# Mutating a minibinder against CheD

The target is the probable chemoreceptor glutamine deamidase CheD from Gammaproteobacteria.

Target sequence: MKMIGTKNKSSSPDGTHSRFLLPGEFFFGGPKCQINTLLGSCIAITLWHPKLKIGGMCHFVLPSRRNSKALLPSDYDYNGSYCDEVMVLFEREALQRGTNLKDYVAKIFGGSNMLANSTLDENDLIGTKNTEAAVNHLAEKGISLLIAHVGEKGHRRIAFDIETGDVWVKHVALQKFIPDNL

Starting minibinder: MEKEEFRFEARGKEYEASPDDITFSFKENKLIVRSKEDPENVLSVIELEENGVLLIKTRGDFEFRL

Folding the sequences together gives this model.
């Protein structure tokens, strides 16, 4: 096994820079970058430019913090914790590099439903809502979604290699020996 | 000898997975990955959707290169 999440963060033998994203954090760069995170119900969106070998990753927690389409001030502080706001951050980074979001390919990861046993409708679970938000926002921006490794239970550790566009995923399932909240 | 790396293809690109002791079958346009020791234990379902998205759902401990 050669999972990227166990490599030294500060450096690698091939000079690749390694980063770990906390919830709400966001990175855009490359090519020689590896971006790691740990996901429960949160979603990582990876964007990758197949020709330039640049891209980014987010770790959003919720679909939105806004219930209204009220006009936002020009100095609004967009936050990577929210799917709708991280899309703006991605667009800004792509424009700074002279690219269009439609030039990138997307993959999404996470959105697990963390309850070991749940009677809730799956459509009401936050992991499912986060997954739907990611899919819908990517479609609205015309960004090709290639892979969705989403849902189910447990945790995902991922490593995005921006130079290659590949994403390493380790899924650790929940054990079902703990019954529903008796 | 019993450890398997398996590859699968979607949209002309190959992907890798490194499961422990699995069997797999193809049913209804889905690749179903099962535990060799407990074949009723579905570990992963891999489906290429009509919209071109490769959907991967996993219930066991799995590693992928995507």
């Amino acid at each position: 096994m050669k999972m990227i999440g166990t490599k030294n963060k500060s450096s690698s033998p091939d000079g690749t820079h390694s980063r770990f994203l906390l919830p709400g954090e966001f990175f855009f760069g490359g090519p020689k970058c590896q971006i790691n995170t740990l996901l429960g119900s949160c979603i990582a969106i990876t964007l990758w430019h197949p020709k330039l070998k640049i891209g980014g990753m987010c770790h959003f927690v919720l679909p939105s913090r806004r219930n209204s389409k009220a006009l936002l001030p020009s100095d609004y502080d967009y936050n990577g914790s929210y799917c709708d706001e991280v899309m703006v951050l991605f667009e800004r980074e792509a424009l700074q590099r002279g690219t269009n979001l439609k030039d990138y390919v997307a993959k999404i990861f996470g959105g697990s439903n963390m309850l070991a046993n749940s009677t809730l409708d799956e459509n009401d679970l936050i992991g499912t809502k986060n997954t739907e938000a990611a899919v819908n926002h990517l479609a609205e921006k015309g960004i090709s979604l290639l892979i969705a490794h989403v849902g189910e239970k447990g945790h995902r550790r991922i490593a995005f290699d921006i130079e290659t566009g590949d994403v390493w995923v380790k899924h650790v399932a929940l054990q079902k020996f703990i019954p529903d909240n008796l | 000898m019993e450890k398997e790396e398996f590859r699968f293809e979607a949209r002309g690109k190959e992907y890798e997975a490194s499961p422990d002791d699995i069997t797999f079958s193809f049913k209804e346009n889905k690749l179903i990955v099962r535990s060799k020791e407990d074949p009723e234990n579905v570990l992963s379902v891999i489906e290429l959707e009509e919209n071109g998205v490769l959907l991967i759902k996993t219930r066991g401990d799995f590693e992928f290169r995507l």

All structures and binding outcomes described here were predicted by a model, not measured.

## Step 1: L55Q + E63D + R65L

L55Q + E63D + R65L gave a large predicted loss against the starting design, which remained the parent, the best design so far. Binder Leu55 had rested on target Ala148 and binder Glu63 on target Lys170, while binder Arg65 had formed a salt bridge with target Asp166 and leaned on target Trp168. Afterwards, the model could not place the binder reliably. Losing a charge pair and a nonpolar contact is a plausible cause, though no mutation was tested alone.

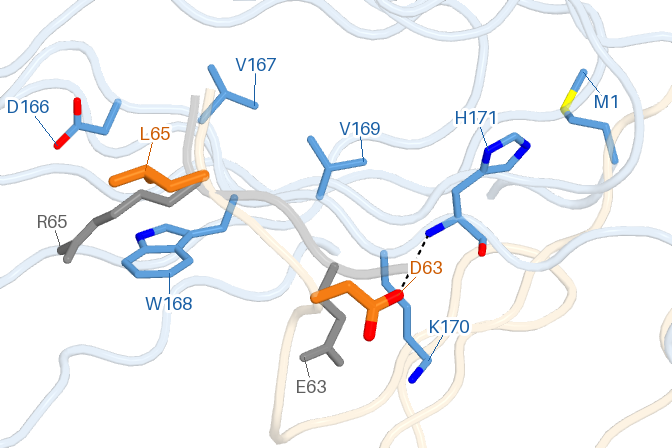
E63D and R65L, with old side chains in gray, new ones in orange and target residues, including Asp166, Trp168 and Lys170, in blue. Throughout, dashed lines are the polar contacts of just the one model drawn; the description keeps to bonds found in a majority of the models.

## Step 2: D21N + I22V

With D21N + I22V, the design was more likely to bind, by the model, and it became the parent. One mutation removed a negative charge from a binder loop, and the other shortened a side chain in strand 3. Neither position held a lasting contact with CheD before or after, so the contacts do not explain the gain.

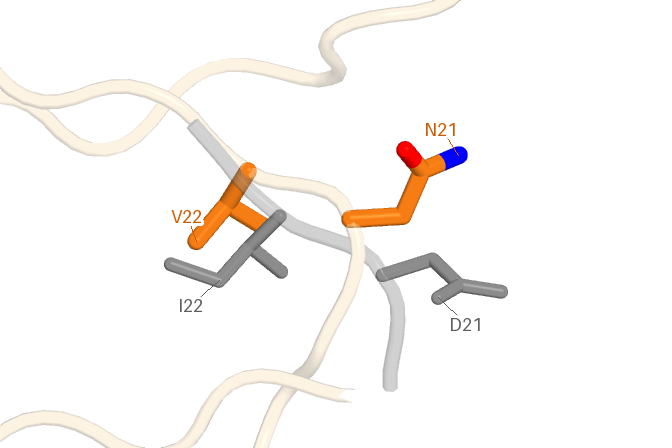
D21N and I22V, with no target residue near enough to be drawn.

## Step 3: L54M + K57M + F62T

The predicted effect of L54M + K57M + F62T was strongly negative, and the parent was kept. Binder Met54 and Thr62 preserved their predecessors' backbone hydrogen bonds, but Met57 only grazed target Glu152, where the lysine had packed.

Nearby, binder Ile56 lost its backbone bond to target Val150, and binder Phe64 came away from target His149. New contacts with target Ile147 and Val172 evidently did not compensate. The mutations may have disturbed how binder strands 6 and 7 lay along CheD.

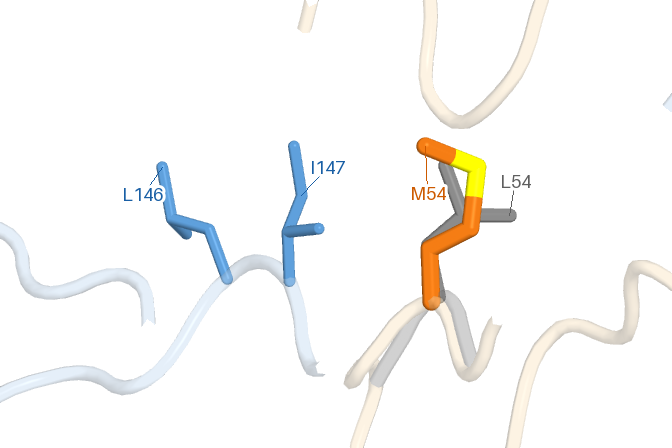
L54M beside target Leu146 and Ile147, with the old binder laid onto the new pose.

## Step 4: T58H + F64N

T58H + F64N was expected to make a much weaker binder and was dropped. In the parent, loop residue Thr58 touched target His171, and Phe64 in strand 7 covered target His149 and Val169. The variant had no dependable binding pose. A small, polar asparagine would probably cover that patch poorly, although the bulkier histidine at position 58 could also be responsible.

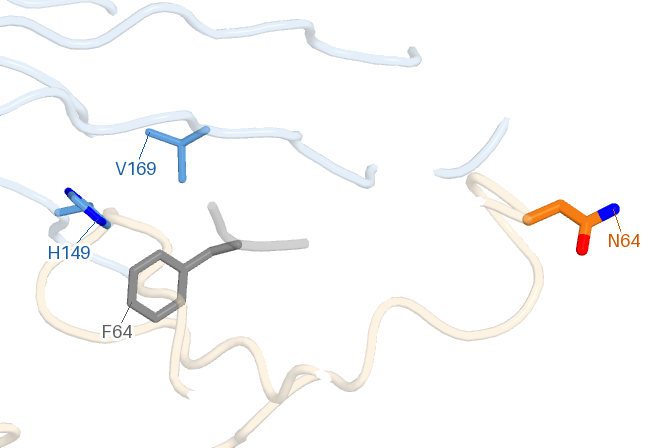
F64N near target His149 and Val169, with the variant laid onto the parent's pose.

## Step 5: I56H + R65V

I56H + R65V left the design far less likely to bind, by the model, so the parent stood. Binder Ile56 had sat against target His149, its backbone bonded to target Ala148 and Val150. No convincing complex emerged for the variant. A polar ring may fit badly in this closely paired stretch of strand 6, and valine at binder position 65 cannot form the salt bridge to target Asp166.

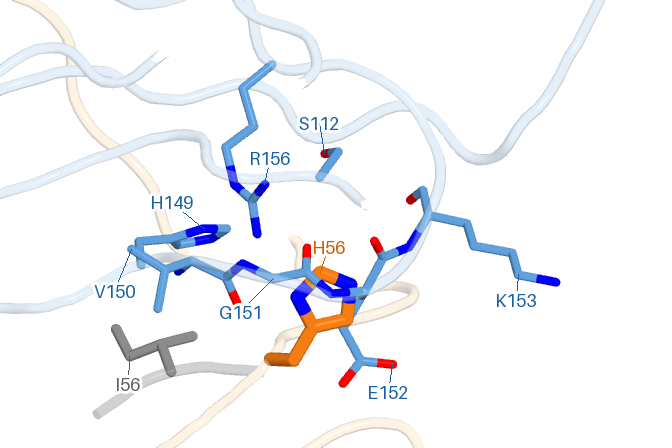
I56H among target residues including His149, Val150 and Glu152, with the variant laid onto the parent's pose.

## Step 6: D61T + L66K

D61T + L66K was expected to hurt badly and was not kept. Binder Asp61 had hydrogen-bonded to the backbone of target Ala173. The binder's last residue, Leu66, had nestled against target Ile147, His149 and Val169, with a backbone bond to target Lys107. The variant's placement was uncertain, but a lysine here would bring charge into a largely nonpolar patch, close to another positive charge.

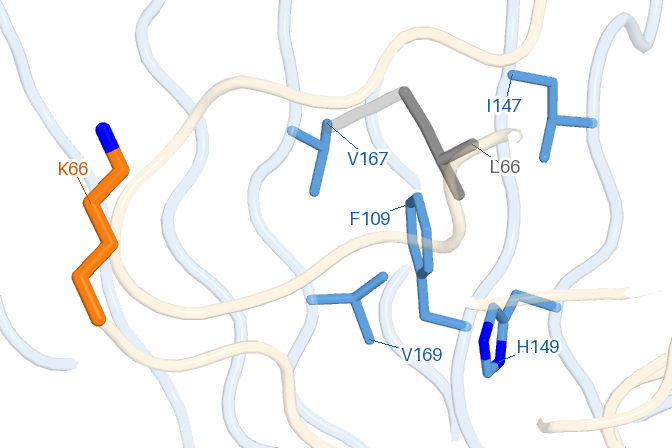
L66K near target Phe109, Ile147, His149 and Val169, with the variant laid onto the parent's pose.

## Step 7: L54A + F62S

L54A + F62S brought a large predicted loss, leaving the parent unchanged. Binder Leu54 had paired with the backbone of target Leu146 and Ala148 and touched target Ile147, while binder Phe62 had paired with target His171. Alanine and serine can make the same backbone bonds, yet the model found no firm pose. The larger side chains may supply packing that holds these strands in position.

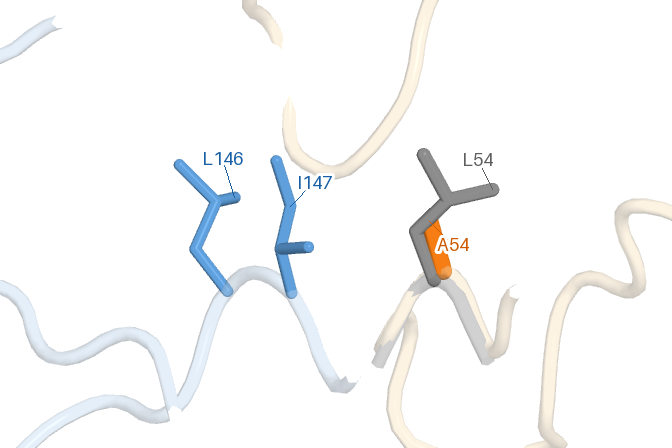
L54A next to target Leu146 and Ile147.

## Step 8: P19G + F64L

The predicted effect of P19G + F64L was positive, and both mutations were carried forward. Binder Leu64 kept the backbone bond and packing with target Val169, though not the phenylalanine's contact with target His149. Binder Val53 also gained a contact with target Ile147. An aromatic ring thus appeared unnecessary at position 64. Binder position 19, in strand 2, had no consistent target contact either way, but removing its rigid proline may have helped indirectly.

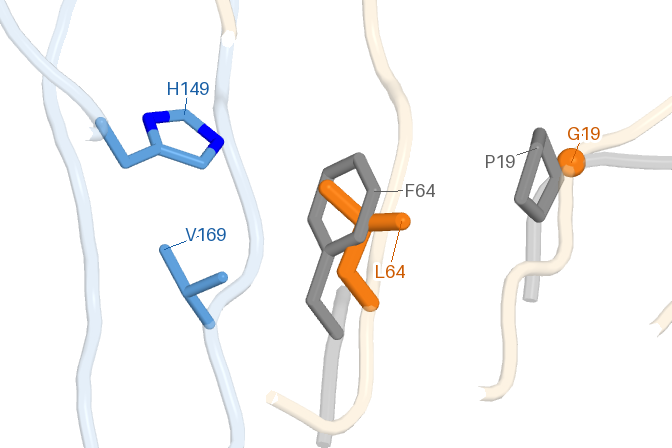
F64L and P19G, with target His149 and Val169 drawn and the old binder laid onto the new pose.

## Step 9: E5H + R7L + L64I

E5H + R7L + L64I produced a predicted gain and became the new parent. In binder strand 1, Glu5 had only brushed CheD's N-terminal segment, whereas His5 settled against target Asn8. Binder Leu7 kept the backbone bonds to target Ile4 and Gly5 and the packing on Ile4, and traded contact with target Lys7 for Gly5 and Lys9. Removing an arginine beside these lysines may have eased repulsion.

Binder Ile64 kept its backbone bond to target Val169 but no longer packed there; isoleucine's preference for strands may have mattered instead. Elsewhere, contacts formed with target Lys2, Val150 and Val172, while the binder loop at 58 to 60 lost hydrogen bonds to target His171. The credit cannot be assigned to one mutation.

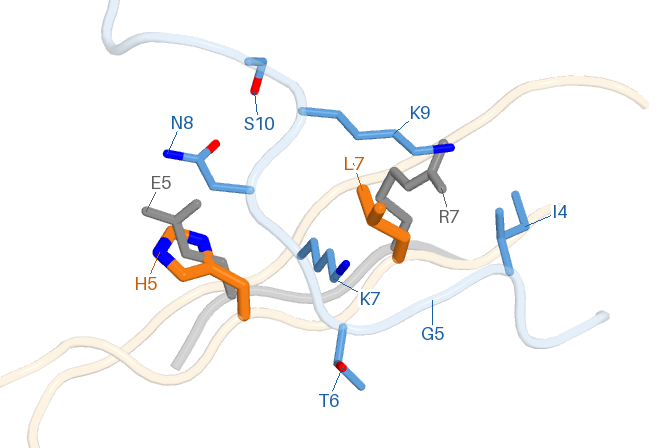
R7L and E5H along the target segment from Ile4 to Ser10.

## Step 10: H5E + L55D

H5E + L55D was expected to be a far weaker binder and was discarded. The model could not settle on a complex. The first mutation removed the histidine that had met target Asn8, and the second put a carboxylate where leucine had touched target Ala148. Earlier parents had docked with glutamate at position 5, so suspicion falls more on the charge facing a nonpolar alanine.

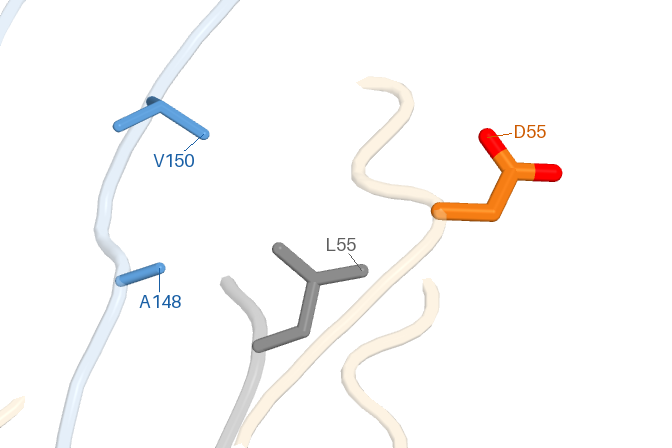
L55D near target Ala148 and Val150, with the variant laid onto the parent's pose.

## Step 11: E9F + Y15V

For E9F + Y15V the predicted effect was sharply negative, and the parent stayed. Binder Glu9 had bonded to the backbone of target Lys2 and lain against target Lys2 and Ile4, while binder Tyr15 had reached target Ile147. Neither replacement held a contact. The binder shifted, and its residues 5 to 7 lost interactions with target Asn8, Met3 and Ile4, suggesting a loosened hold on CheD's N-terminal strand.

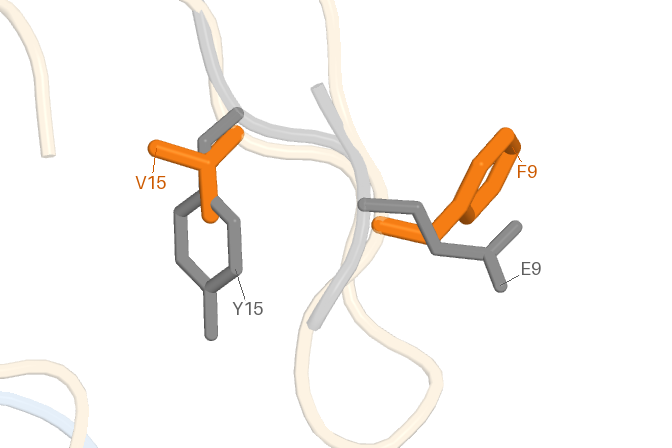
E9F and Y15V, with the old binder laid onto the new pose and no target residue near enough to be drawn.

## Step 12: V53I + I64L

V53I + I64L made the design less likely to bind, by the model, and was not adopted. Binder Ile53 touched target Leu145 and Ile147 as valine had, and binder Leu64 kept the backbone bond to target Val169. The losses lay elsewhere, between binder Lys57 and target Val150 and between binder Asp61 and target Val172. Small changes in shape may have nudged the strands.

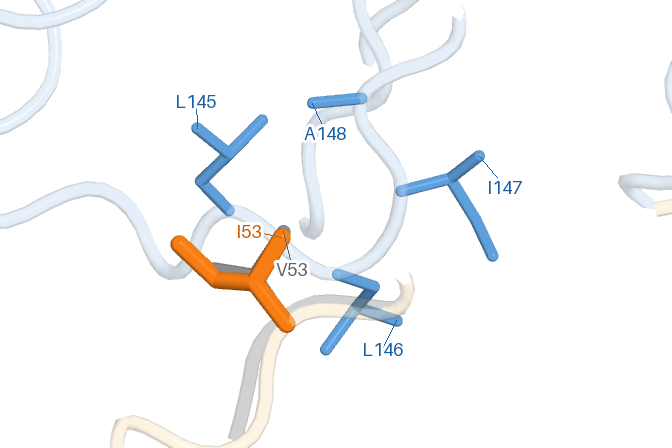
V53I beside target Leu145, Leu146, Ile147 and Ala148.

## Step 13: K57H + I64L

K57H + I64L was expected to hurt, so the parent was retained. Binder His57 still touched target Val150, adding a hydrogen bond to its backbone and a contact with target Glu152. Binder Leu64 kept its backbone pairing. Binder His5 gained bonds to target Lys7 and Lys9, while binder Leu7 lost contact with that Lys9.

These mostly added contacts do not explain the loss. This step and the previous one shared I64L, which hints that isoleucine suited position 64 better, without isolating it.

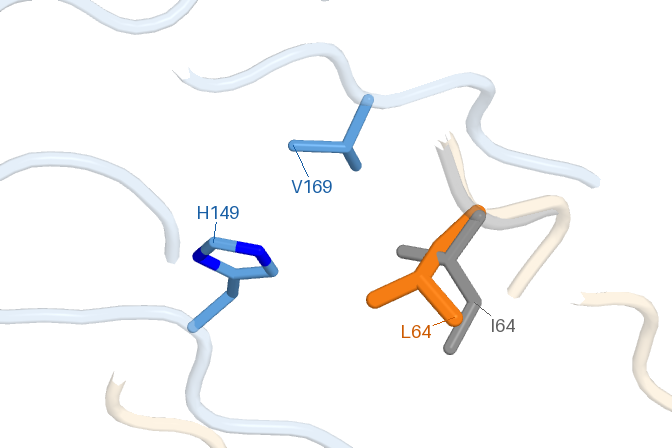
I64L beside target His149 and Val169.

## Step 14: E16H + L66W

E16H + L66W led to a large predicted loss and was set aside. Binder Glu16, in strand 2, had hydrogen-bonded to target Ser10, and binder Leu66 had fitted against target Ile147 and His149. The variant could not be docked with confidence. Tryptophan may be too bulky for a site where lysine was perhaps too polar, although changing the partner of target Ser10 could also have contributed.

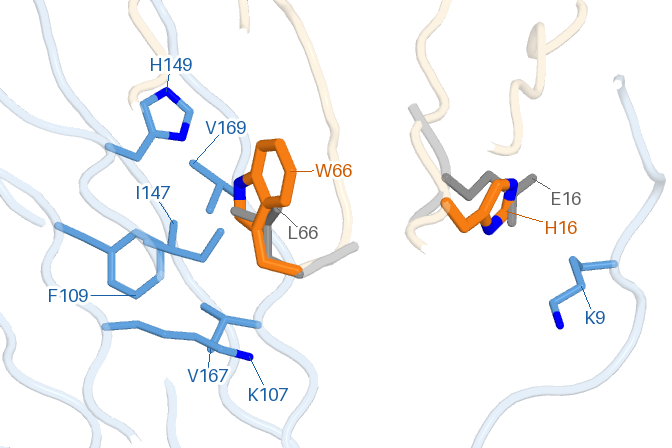
L66W and E16H, with target residues including Lys9, Lys107, Ile147 and His149.

## Step 15: I56V + G60N

The predicted effect of I56V + G60N was negative, and neither mutation was kept. Binder Val56 still met target His149 and Ala148 but lost the backbone bond to target Val150. Binder loop position 60 made only glancing contact as either residue. Binder Thr58 gained hydrogen bonds to target Glu152 and His171, but binder Leu7 lost its hold on target Gly5 and Lys9. Frayed strand pairing in both regions may have outweighed the additions.

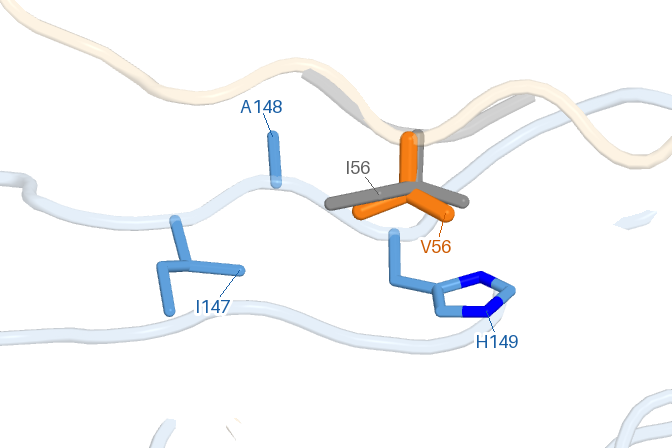
I56V next to target Ile147, Ala148 and His149.

## Step 16: I46W + V53F + T58N

With I46W + V53F + T58N, the design was much less likely to bind, by the model, and the parent remained. Binder Ile46 had skimmed target Met1, binder Val53 had rested on target Leu145 and Ile147, and binder Thr58 had touched target His171. No reliable pose was found. The new aromatic rings may have crowded the interface or the binder's own fold, and the loop mutation cannot be excluded.

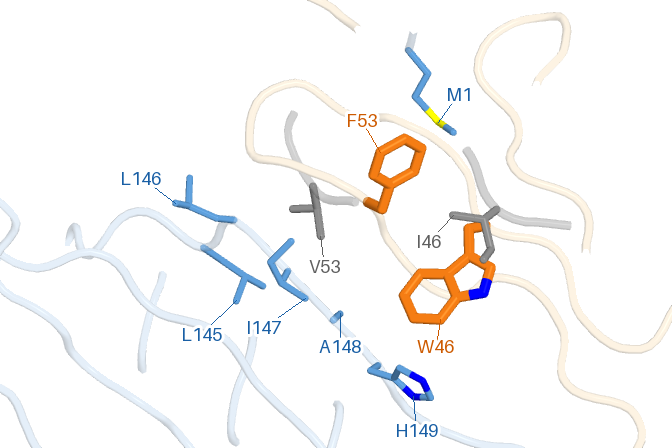
V53F and I46W, with target residues including Met1, Leu145 and Ile147, and the variant laid onto the parent's pose.

## The best design

The overall best came from step 9 and carried E5H + R7L + P19G + D21N + I22V + F64I relative to the start. It was expected to be a much stronger binder than the starting design, and its interface was predicted with confidence.

Final sequence: MEKEHFLFEARGKEYEASGDNVTFSFKENKLIVRSKEDPENVLSVIELEENGVLLIKTRGDFEIRL

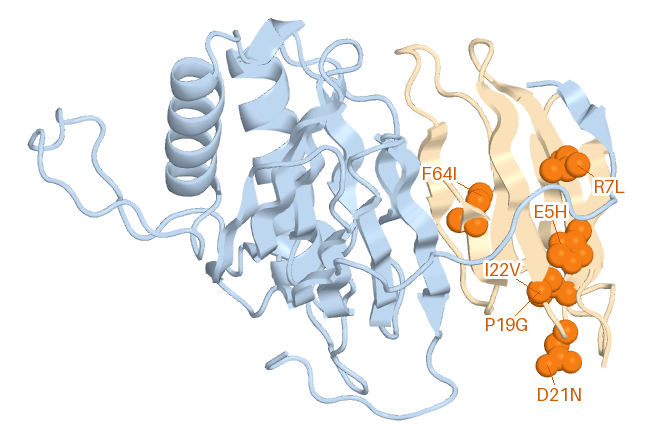
The whole final complex, with the target in pale blue, the binder in pale orange and side chains that differ from the start as orange spheres.

## What CheD wants from a binder

The predictions favor backbone pairing along three stretches of CheD. Binder positions 7 and 9 pair with target Lys2, Ile4 and Gly5; positions 54 and 56 with target Leu146, Ala148 and Val150; and positions 64 and 66 with target Val169 and Val167.

Since mutations always came in groups, side-chain preferences are inferences. Around target Ile147, Ala148 and His149, the model favors medium-sized nonpolar residues on the binder: Val53, Leu54, Leu55, Ile56 and Leu66, supported by Tyr15 and with isoleucine at 64. Along CheD's N-terminal segment, it favors binder His5 and Leu7, with Glu9 and Glu16 retained. Binder Lys13 and Arg65 supply positive partners for target Asp166.

The predictions argue against polar or charged residues at binder positions 55, 56, 64 and 66, bulky rings at 53 and 66, shrinking Phe62, and removing the charge at 65. They also favor keeping the strand pairing intact over simply adding contacts.